# Substitutions in an antibody Fv against a LuxR-related regulator

The target is a LuxR C-terminal-related transcriptional regulator from Pseudomonadota.

Target sequence: YKRLSPKESEVLRLFAEGFLVTEIAKKLNRSIKTISSQKKSAMMKLGVENDIALLNYLSSVTLSPTDKE

Starting Fv, with heavy (H:) and light (L:) chains each numbered sequentially: VH: QVQLQQSGSELVRPGASVKLSCKASGYTDTDYVMHWVKQRPGQGLEWIGTIRFDNPSVYYDEKFKNKATLTVDTSSSTAFMQLSSLTSEDSAVYFCTRRNLQIYSDYRAAYWGQGTLVTVSA VL: QAVVTQESALTTSPGETVTLTCRSSTGDLFELYHINWVQEKPDHFFTGLIGDASYRMPGVPARFSGSLIGHKAALTITGAQTEDESVYFCALWGVRAGVFGGGTKLTVL

A model of the two together, with the target as the first chain:
């Protein structure tokens, strides 16, 4: 799989915490268009097609449950 | 910057409950994530749970789902962890650690409290 | 499940450069975690050194730096001091959970 750039991963981490693209743009001092492009590029690299799939991916990948069952 | 002040040491008997606090001072905001961490002597660190301040979502590690209860008081900038049905396995130092989520805050910073020693003794 | 490993112990000398590492056994997507480095001094006094892999916390000496390369986070101390003798933990924070390395005991002789 392709590696995320530092800027792409930063955007995804904030998206996963529930920030809107407009809020992420303000927080990172980037244009909304730049944030949208970075998010879309990251989604292509992860192979996810929409925001629901992205959030499911981020929830499953960032940490595994410690459940042994 | 933000400083986290945790409540003082606790000496408690088995079966009791204890409520630990973690109060933010200095620059504070209303949206942050607070993690709680356990350290036993000679053991590594264990994540207990996480609570988001402002719009509360709470997540627990499976081992602590029936042990710990995380809450926040927005008016006092204080996060709490209650530990119930204490046993000797709960004797440890407990830490809070905070990451700010407020727009225009430094979202990369991570602040750690000094720790609270809990001793469960018969 | 993800296992985060650190060197159990490292020894260095005053003035030397030393690098502590933190890696996942699954090896994926370290860049999706908020990664912290924390120093444990005697009596369980914890000090946050590095946030988000490379952000040096205010008041932390400039000799401490953090980096992320592939599946590995690194804490580098450039010009180690005797007071740097401590245990250092890496913490990986995701959306729903946190994972810790076992800690590296750094000895400075």
């Amino acid at each position: 799989y392709k590696r995320l750039s530092p800027k792409e991963s930063e955007v995804l981490r904030l998206f996963a915490e529930g920030f809107l693209v407009t809020e992420i743009a303000k927080k990172l001092n980037r244009s909304i268009k730049t944030i949208s492009s970075q998010k879309k590029s990251a989604m292509m690299k992860l192979g996810v097609e929409n925001d629901i799939a992205l959030l499911n991916y981020l929830s499953s990948v960032t940490l595994s449950p410690t459940d042994k069952e | 910057q933000v400083q986290l002040q945790q409540s003082g040491s606790e000496l408690v008997r088995p079966g009791a409950s204890v409520k630990l606090s973690c109060k933010a001072s200095g620059y504070t905001d209303t949206d942050y994530v607070m993690h709680w961490v356990k350290q036993r002597p000679g053991q590594g660190l264990e994540w207990i749970g996480t609570i988001r301040f402002d719009n509360p979502s709470v997540y627990y590690d499976e081992k602590f789902k029936n042990k710990a209860t995380l809450t926040v008081d927005t008016s006092s900038s204080t996060a709490f962890m209650q530990l119930s049905s204490l046993t000797s396995e709960d004797s440890a130092v407990y830490f809070c650690t905070r990451r700010n989520l407020q727009i225009y805050s430094d979202y990369r910073a991570a602040y750690w409290g000094q720790g609270t020693l809990v001793t469960v003794s018969a | 499940q993800a296992v985060v490993t650190q060197e159990s112990a490292l020894t260095t000398s005053p003035g030397e450069t030393v690098t502590l590492t933190c890696r996942s056994s699954t090896g994926d997507l370290f860049e999706l975690y908020h990664i912290n480095w924390v120093q444990e001094k005697p009596d369980h006094f914890f000090t946050g050194l590095i946030g988000d892999a490379s952000y040096r916390m205010p008041g932390v000496p400039a000799r401490f730096s953090g980096s992320l390369i592939g599946h590995k986070a690194a804490l580098t101390i450039t010009g180690a001091q005797t007071e740097d003798e401590s245990v250092y933990f890496c913490a990986l924070w995701g959306v729903r959970a946190g994972v810790f390395g076992g800690g590296t005991k750094l000895t400075v002789l």

All structures and binding outcomes here are computational predictions, not experimental measurements.

## Candidate 1: L:leucine 32 to isoleucine

L:Leu32, in CDR-L1, is exchanged for its isomer. The starting design has no reliable placement on the target, so its contacts are unknown.

The substitution is predicted to weaken binding. The pose remains uncertain and offers no explanation. The starting design stays as the parent, the best design so far, on which the next candidate is built.

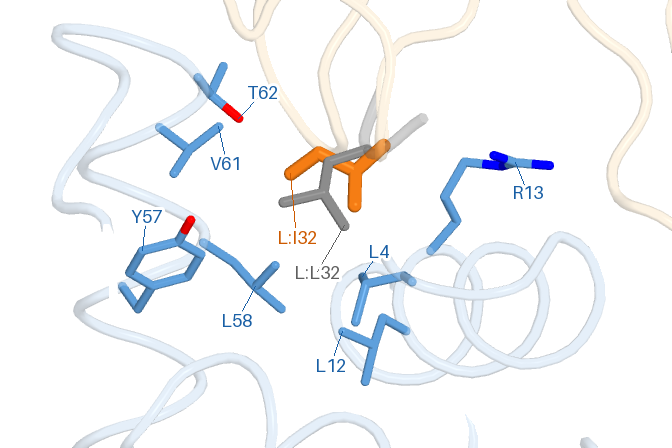
L:leucine 32 to isoleucine, with the old side chain in gray, the new one in orange, and target residues including Leu4, Leu12 and Arg13 in blue. In every panel, a dashed line is a polar contact in that particular model; the text follows the consensus of the predictions, so the two can differ.

## Candidate 2: L:histidine 34 to tyrosine, L:glycine 94 to phenylalanine

Larger aromatic residues replace L:His34 in CDR-L1 and L:Gly94 in CDR-L3, neither of which has assignable contacts.

The modelled interaction gets stronger, and this candidate becomes the parent. A defined pose appears, with L:Tyr34 against target Arg13 and L:Phe94 among Ala16, Leu58, Val61 and Leu63 (unprefixed residues always belong to the target). Covering that hydrophobic patch plausibly anchors the Fv, though neither substitution is tested alone.

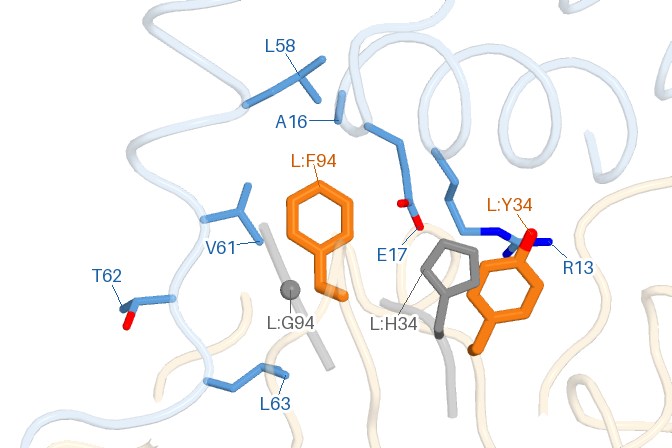
L:glycine 94 to phenylalanine and L:histidine 34 to tyrosine, with target Arg13, Ala16, Leu58, Val61 and Leu63.

## Candidate 3: L:tyrosine 34 to lysine

Lysine replaces L:Tyr34, which rests against Arg13.

Predicted binding weakens sharply, so the parent stands. The defined pose is lost. An aromatic ring can lie along an arginine, whereas lysine probably supplies less surface and brings a like charge.

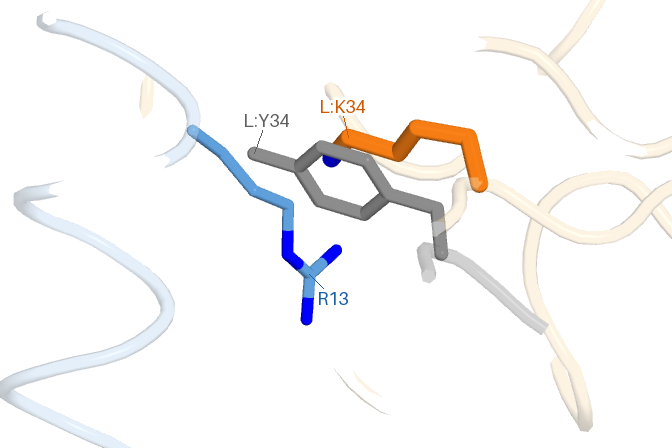
L:tyrosine 34 to lysine, beside target Arg13.

## Candidate 4: H:tyrosine 104 to glutamate, L:phenylalanine 94 to arginine

Charged residues replace H:Tyr104, which touches Asn29 from CDR-H3, and L:Phe94, which covers Ala16, Leu58, Val61 and Leu63.

The pair is predicted to weaken binding and is dropped. No dependable pose remains. Placing arginine on a hydrophobic patch is likely costly, but losing the tyrosine may also matter.

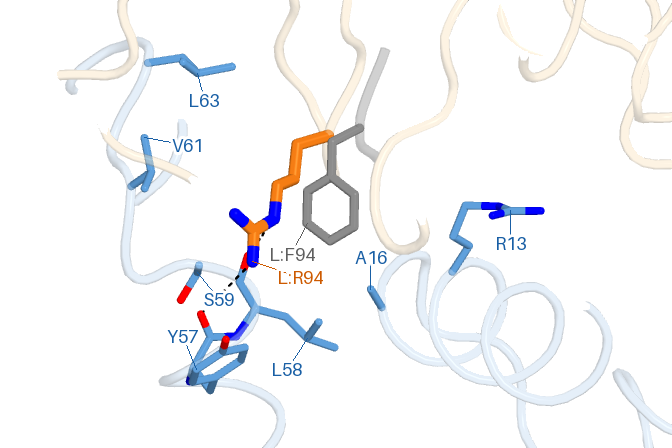
L:phenylalanine 94 to arginine, with target Ala16, Leu58, Val61 and Leu63.

## Candidate 5: L:leucine 29 to phenylalanine, L:leucine 32 to asparagine, L:leucine 92 to phenylalanine, L:glycine 98 to proline

In CDR-L1, L:Leu29 contacts Tyr1, Leu46 and Tyr57, while L:Leu32 contacts Leu4 and Leu12. In CDR-L3, L:Leu92 and L:Gly98 only graze Leu63.

The modelled interaction gets much weaker, and the parent is kept. The Fv has no clear placement. A polar residue among leucines, added bulk or proline's backbone restriction could each be responsible.

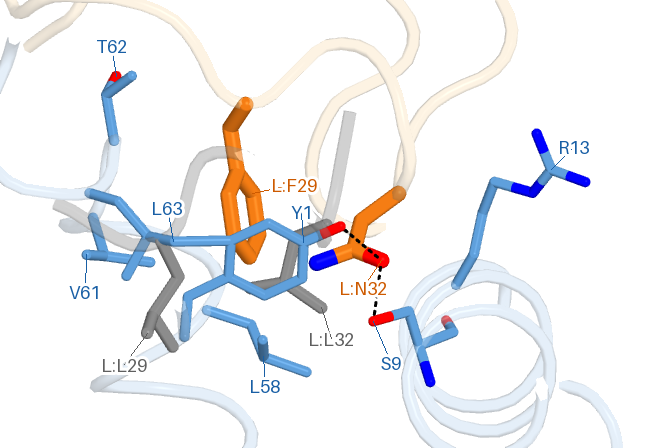
L:leucine 32 to asparagine and L:leucine 29 to phenylalanine, with target Tyr1, Ser9, Arg13 and Val61.

## Candidate 6: H:leucine 101 to glutamate, L:leucine 32 to glutamine

H:Leu101, in CDR-H3, brushes Leu14, Glu17, Phe19 and Lys27. L:Leu32 lies against Leu4 and Leu12.

Making both polar is predicted to weaken binding greatly, and neither change is kept. The pose again becomes uncertain. Glutamine may suit the target's leucines poorly, and glutamate may be repelled by Glu17.

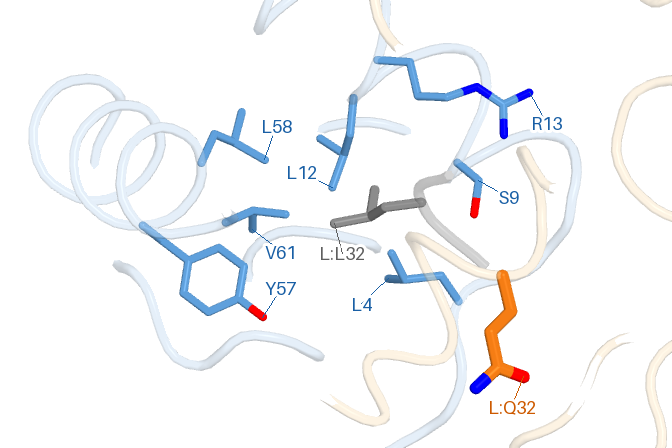
L:leucine 32 to glutamine, laid onto the parent's pose, with target Leu4, Ser9, Leu12 and Arg13.

## Candidate 7: H:glutamine 102 to threonine

The shorter threonine replaces H:Gln102, a CDR-H3 residue that leans on Lys27.

Predicted binding strengthens, giving a new parent. H:Thr102 keeps the contact and adds a hydrogen bond to the Lys27 backbone. That bond, from a less flexible side chain, may outweigh a newly close approach between the positive charges of H:Arg52 and Lys27.

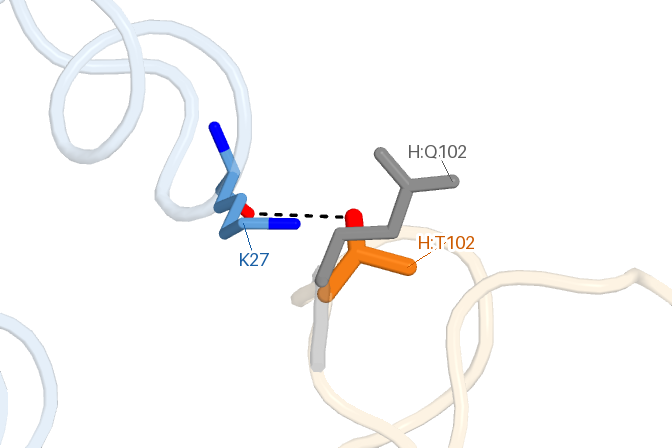
H:glutamine 102 to threonine, beside target Lys27.

## Candidate 8: L:glutamate 31 to aspartate

L:Glu31, in CDR-L1, touches Leu4 and hydrogen-bonds to its backbone, while its own backbone bonds to Ser9 and Arg13.

With the shorter acid, the modelled interaction gets weaker, and the parent stays. L:Asp31 gains a salt bridge with Arg3 but loses the backbone bond to Arg13. The loop may shift to accommodate it, at a cost that the salt bridge does not repay.

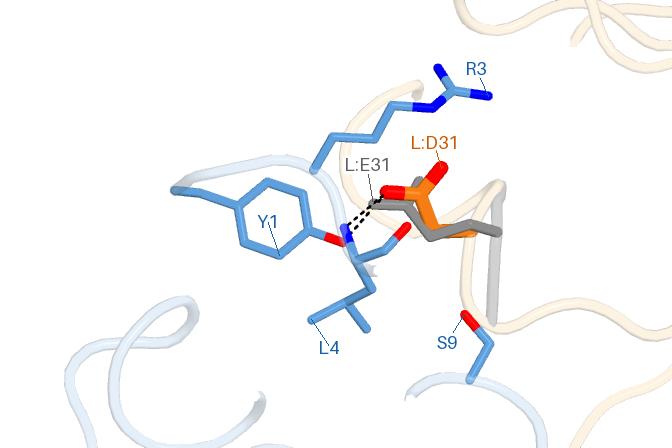
L:glutamate 31 to aspartate, with target Tyr1, Arg3, Leu4 and Ser9.

## Candidate 9: L:phenylalanine 30 to leucine, L:glutamate 31 to aspartate, L:leucine 32 to isoleucine, L:valine 95 to serine

In CDR-L1, L:Phe30 makes no lasting contact, L:Glu31 bonds to Leu4, Ser9 and Arg13, and L:Leu32 touches Leu12 and bonds to Arg13 through its backbone. L:Val95, in CDR-L3, touches Ala16.

Together the substitutions are predicted to strengthen binding, and all are carried forward. L:Leu30 reaches Val61, L:Ile32 preserves leucine's contacts, and L:Ser95 hydrogen-bonds to the Ala16 backbone. L:Asp31 now engages Tyr1 and Arg3 without giving up Arg13. These gains apparently outweigh losses elsewhere, including the salt bridge from L:Arg96 to Glu17. The changes at L:31 and L:32 were each unfavorable alone, so they either depend on context or are offset by their companions.

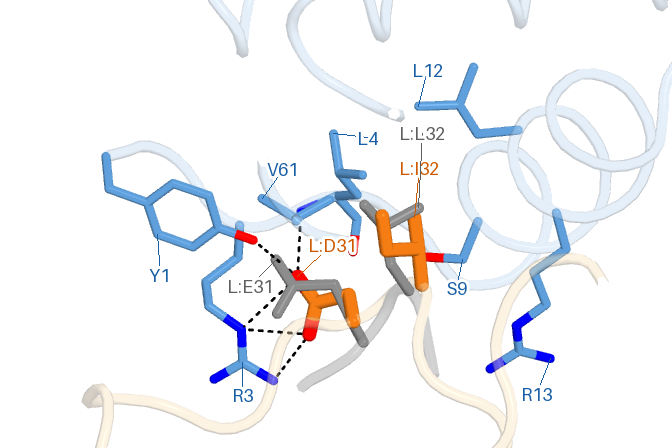
L:glutamate 31 to aspartate and L:leucine 32 to isoleucine, with target Tyr1, Arg3, Leu4, Leu12 and Arg13.

## Candidate 10: L:isoleucine 35 to lysine

Lysine replaces L:Ile35, a CDR-L1 residue with no consistent target contact.

The modelled interaction gets stronger, and the lysine joins the parent. L:Lys35 sits near Arg13, a like-charge pairing that does not explain the gain. Elsewhere, L:Ala97 now meets Leu63 and Ser64, so the benefit may be indirect.

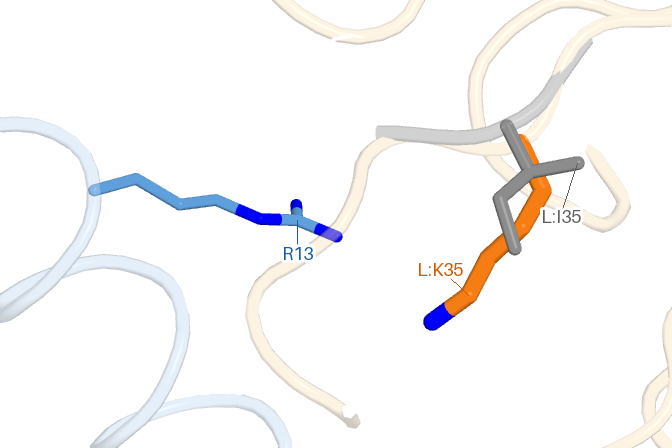
L:isoleucine 35 to lysine, near target Arg13.

## Candidate 11: H:tyrosine 104 to phenylalanine, L:alanine 97 to leucine

H:Tyr104 lies against Asn29 and hydrogen-bonds to it. L:Ala97, in CDR-L3, contacts Leu63 and Ser64.

This pair is predicted to weaken binding and is set aside. H:Phe104 still touches Asn29 but lacks the hydrogen bond, and L:Leu97 contacts Thr62 in place of alanine's partners. Either the missing hydroxyl or the added bulk could account for the loss.

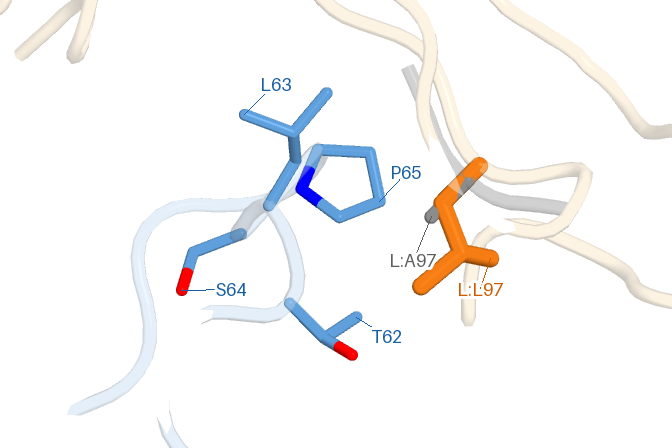
L:alanine 97 to leucine, with target Thr62, Leu63, Ser64 and Pro65.

## Candidate 12: H:leucine 101 to serine, L:alanine 97 to leucine

In this parent H:Leu101 rests on Phe19, and L:Ala97 on Leu63 and Ser64.

Predicted binding weakens, leaving the parent unchanged. L:Leu97 retains only Leu63, and H:Ser101 has no stable partner. Nearby, H:Thr102 and H:Ile103 lose interactions with Lys27, and H:Tyr107 loses its hydrogen bond to Glu10. H:Leu101 may therefore help seat CDR-H3, although its effect is not isolated.

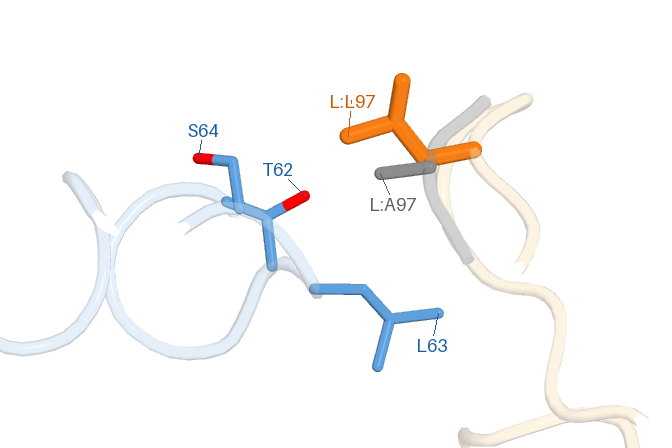
L:alanine 97 to leucine, with target Thr62, Leu63 and Ser64.

## Candidate 13: H:valine 33 to asparagine, H:leucine 101 to histidine, L:aspartate 31 to threonine, L:isoleucine 32 to phenylalanine

H:Val33, in CDR-H1, has no regular partner, and H:Leu101 touches Phe19. L:Asp31 engages Arg3, Leu4, Ser9 and Arg13, while L:Ile32 engages Ser9, Leu12 and Arg13.

The modelled interaction gets far weaker, and the set is discarded. H:Asn33 and H:His101 both hydrogen-bond to Glu17, but L:Thr31 merely skims Arg13 and L:Phe32 touches only Leu4. The salt bridge from H:Asp31 to Lys27 also disappears. Losing the CDR-L1 bonding network is a likely major cost.

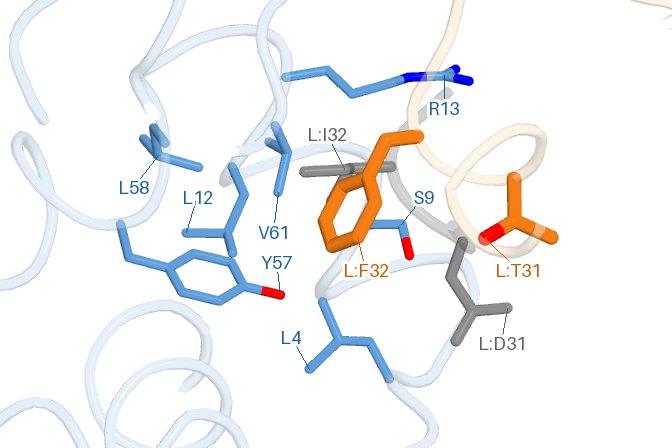
L:isoleucine 32 to phenylalanine and L:aspartate 31 to threonine, with target Leu4, Ser9, Leu12 and Arg13.

## Candidate 14: H:isoleucine 103 to arginine, L:valine 99 to phenylalanine

H:Ile103, in CDR-H3, contacts Leu28 and shares a backbone hydrogen bond with Lys27. L:Val99, in CDR-L3, contacts Leu63.

The larger pair is predicted to weaken binding markedly, so the parent remains. H:Arg103 keeps isoleucine's contacts and forms a salt bridge with Glu10, but approaches the positive Arg30. L:Phe99 moves to Ser64 and Pro65, while L:Phe94 and L:Ala97 both lose Leu63. Repulsion and disrupted packing around Leu63 are both plausible causes.

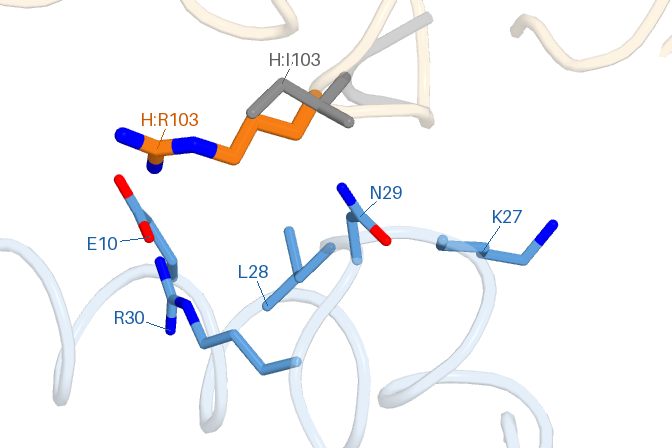
H:isoleucine 103 to arginine, with target Glu10, Lys27, Leu28 and Arg30.

## Candidate 15: L:tyrosine 34 to lysine, L:arginine 96 to lysine

Lysines replace L:Tyr34, which lies against Arg13, and L:Arg96 of CDR-L3, which in this parent again forms a salt bridge with Glu17.

The modelled interaction gets weaker, and neither is retained. L:Lys34 still touches Arg13, while L:Lys96 keeps the bridge and adds a bond to the Glu17 backbone. Given candidate 3, the change at L:34 is the likelier cause.

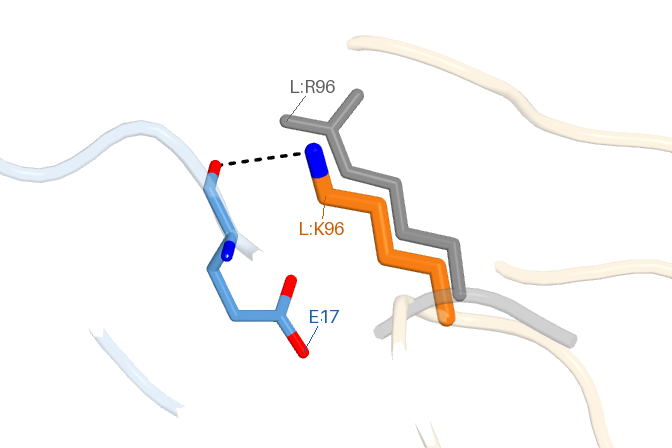
L:arginine 96 to lysine, beside target Glu17.

## Candidate 16: L:arginine 96 to tyrosine, L:valine 99 to methionine

L:Arg96 pairs its charge with Glu17, and L:Val99 sits against Leu63.

These substitutions are predicted to strengthen binding and enter the parent. L:Tyr96 gives up the salt bridge but lies against Glu17 and hydrogen-bonds to its backbone. L:Met99 keeps Leu63, although L:Ala97 loses its contacts. Meanwhile H:Trp47, H:Val58 and H:Tyr59 gain contacts with Thr66, Glu69 and Lys68, respectively. This wider hold on the target's C-terminal tail may contribute to the gain.

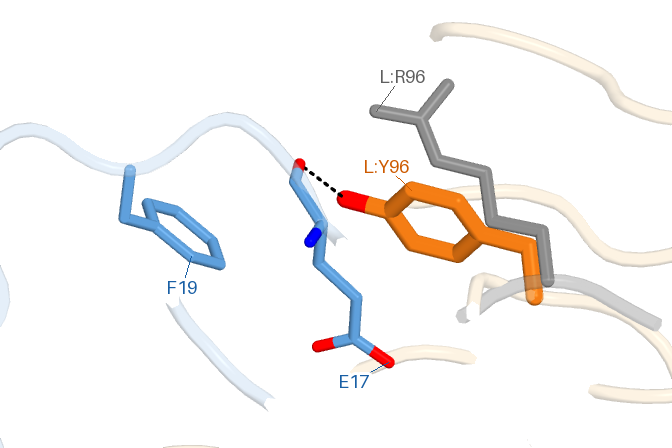
L:arginine 96 to tyrosine, with target Glu17 and Phe19.

## Candidate 17: H:arginine 52 to alanine, L:tyrosine 34 to glutamate

H:Arg52, in CDR-H2, rests on Phe19 near the like-charged Lys27. L:Tyr34 contacts Arg13.

Predicted binding weakens greatly, and the parent is kept. H:Ala52 loses hold of the target, L:Glu34 touches Arg13 without forming a salt bridge, and the backbone bond between H:Tyr60 and Asp67 disappears. The charges look better matched, but apparently cannot compensate for the lost packing surface.

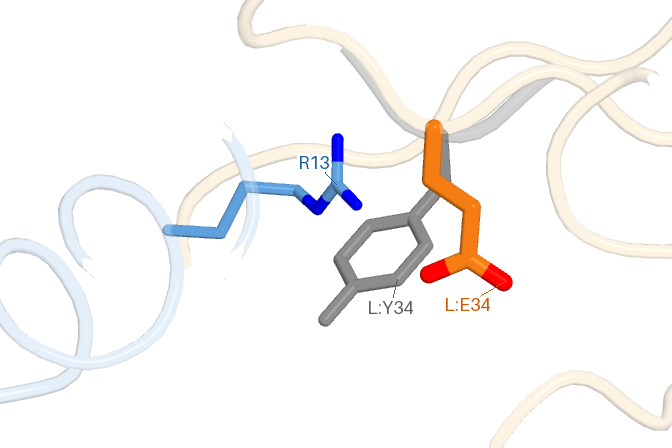
L:tyrosine 34 to glutamate, beside target Arg13.

## The resulting design

Candidate 16 is the best design overall. It has a confidently modelled interface and is predicted to bind far more strongly than the starting Fv. It carries H:Thr102, L:Leu30, L:Asp31, L:Ile32, L:Tyr34, L:Lys35, L:Phe94, L:Ser95, L:Tyr96 and L:Met99.

Final sequence: VH: QVQLQQSGSELVRPGASVKLSCKASGYTDTDYVMHWVKQRPGQGLEWIGTIRFDNPSVYYDEKFKNKATLTVDTSSSTAFMQLSSLTSEDSAVYFCTRRNLTIYSDYRAAYWGQGTLVTVSA VL: QAVVTQESALTTSPGETVTLTCRSSTGDLLDIYYKNWVQEKPDHFFTGLIGDASYRMPGVPARFSGSLIGHKAALTITGAQTEDESVYFCALWFSYAGMFGGGTKLTVL

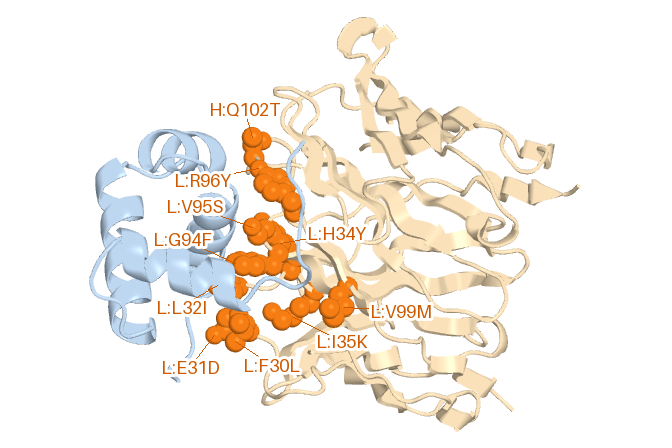
The whole final complex, with the target in pale blue, the binder in pale orange, and side chains that differ from the start as orange spheres.

## What this target wants from a binder

In CDR-L3, the predictions favor hydrophobic cover for Ala16, Leu58 and Leu63, with phenylalanine at L:94 and aliphatic side chains at L:92 and L:99. Beside them, serine at L:95 and tyrosine at L:96 bond to the target's backbone, and L:97 stays small.

In CDR-L1, they favor an acid at L:31 that reaches Arg3 and Leu4 while preserving the backbone bond to Arg13, aliphatic residues at L:30 and L:32, and tyrosine at L:34 against Arg13. Lysine at L:35 is also favored, for unclear reasons.

In CDR-H3, the preferred arrangement places hydrophobic H:101 and H:103 against Phe19 and Leu28, with threonine at H:102 and tyrosine at H:104 hydrogen-bonding to Lys27 and Asn29. CDR-H2 and the neighboring framework hold the target's tail.

The predictions disfavor lysine at L:34. Less directly, because the evidence comes from combined substitutions, they argue against glutamate there, charged or polar replacements at L:32, L:94, H:101 and H:103, and leucine at L:97 or phenylalanine at L:99. A new salt bridge is not favored when it comes at the expense of existing packing or backbone hydrogen bonds.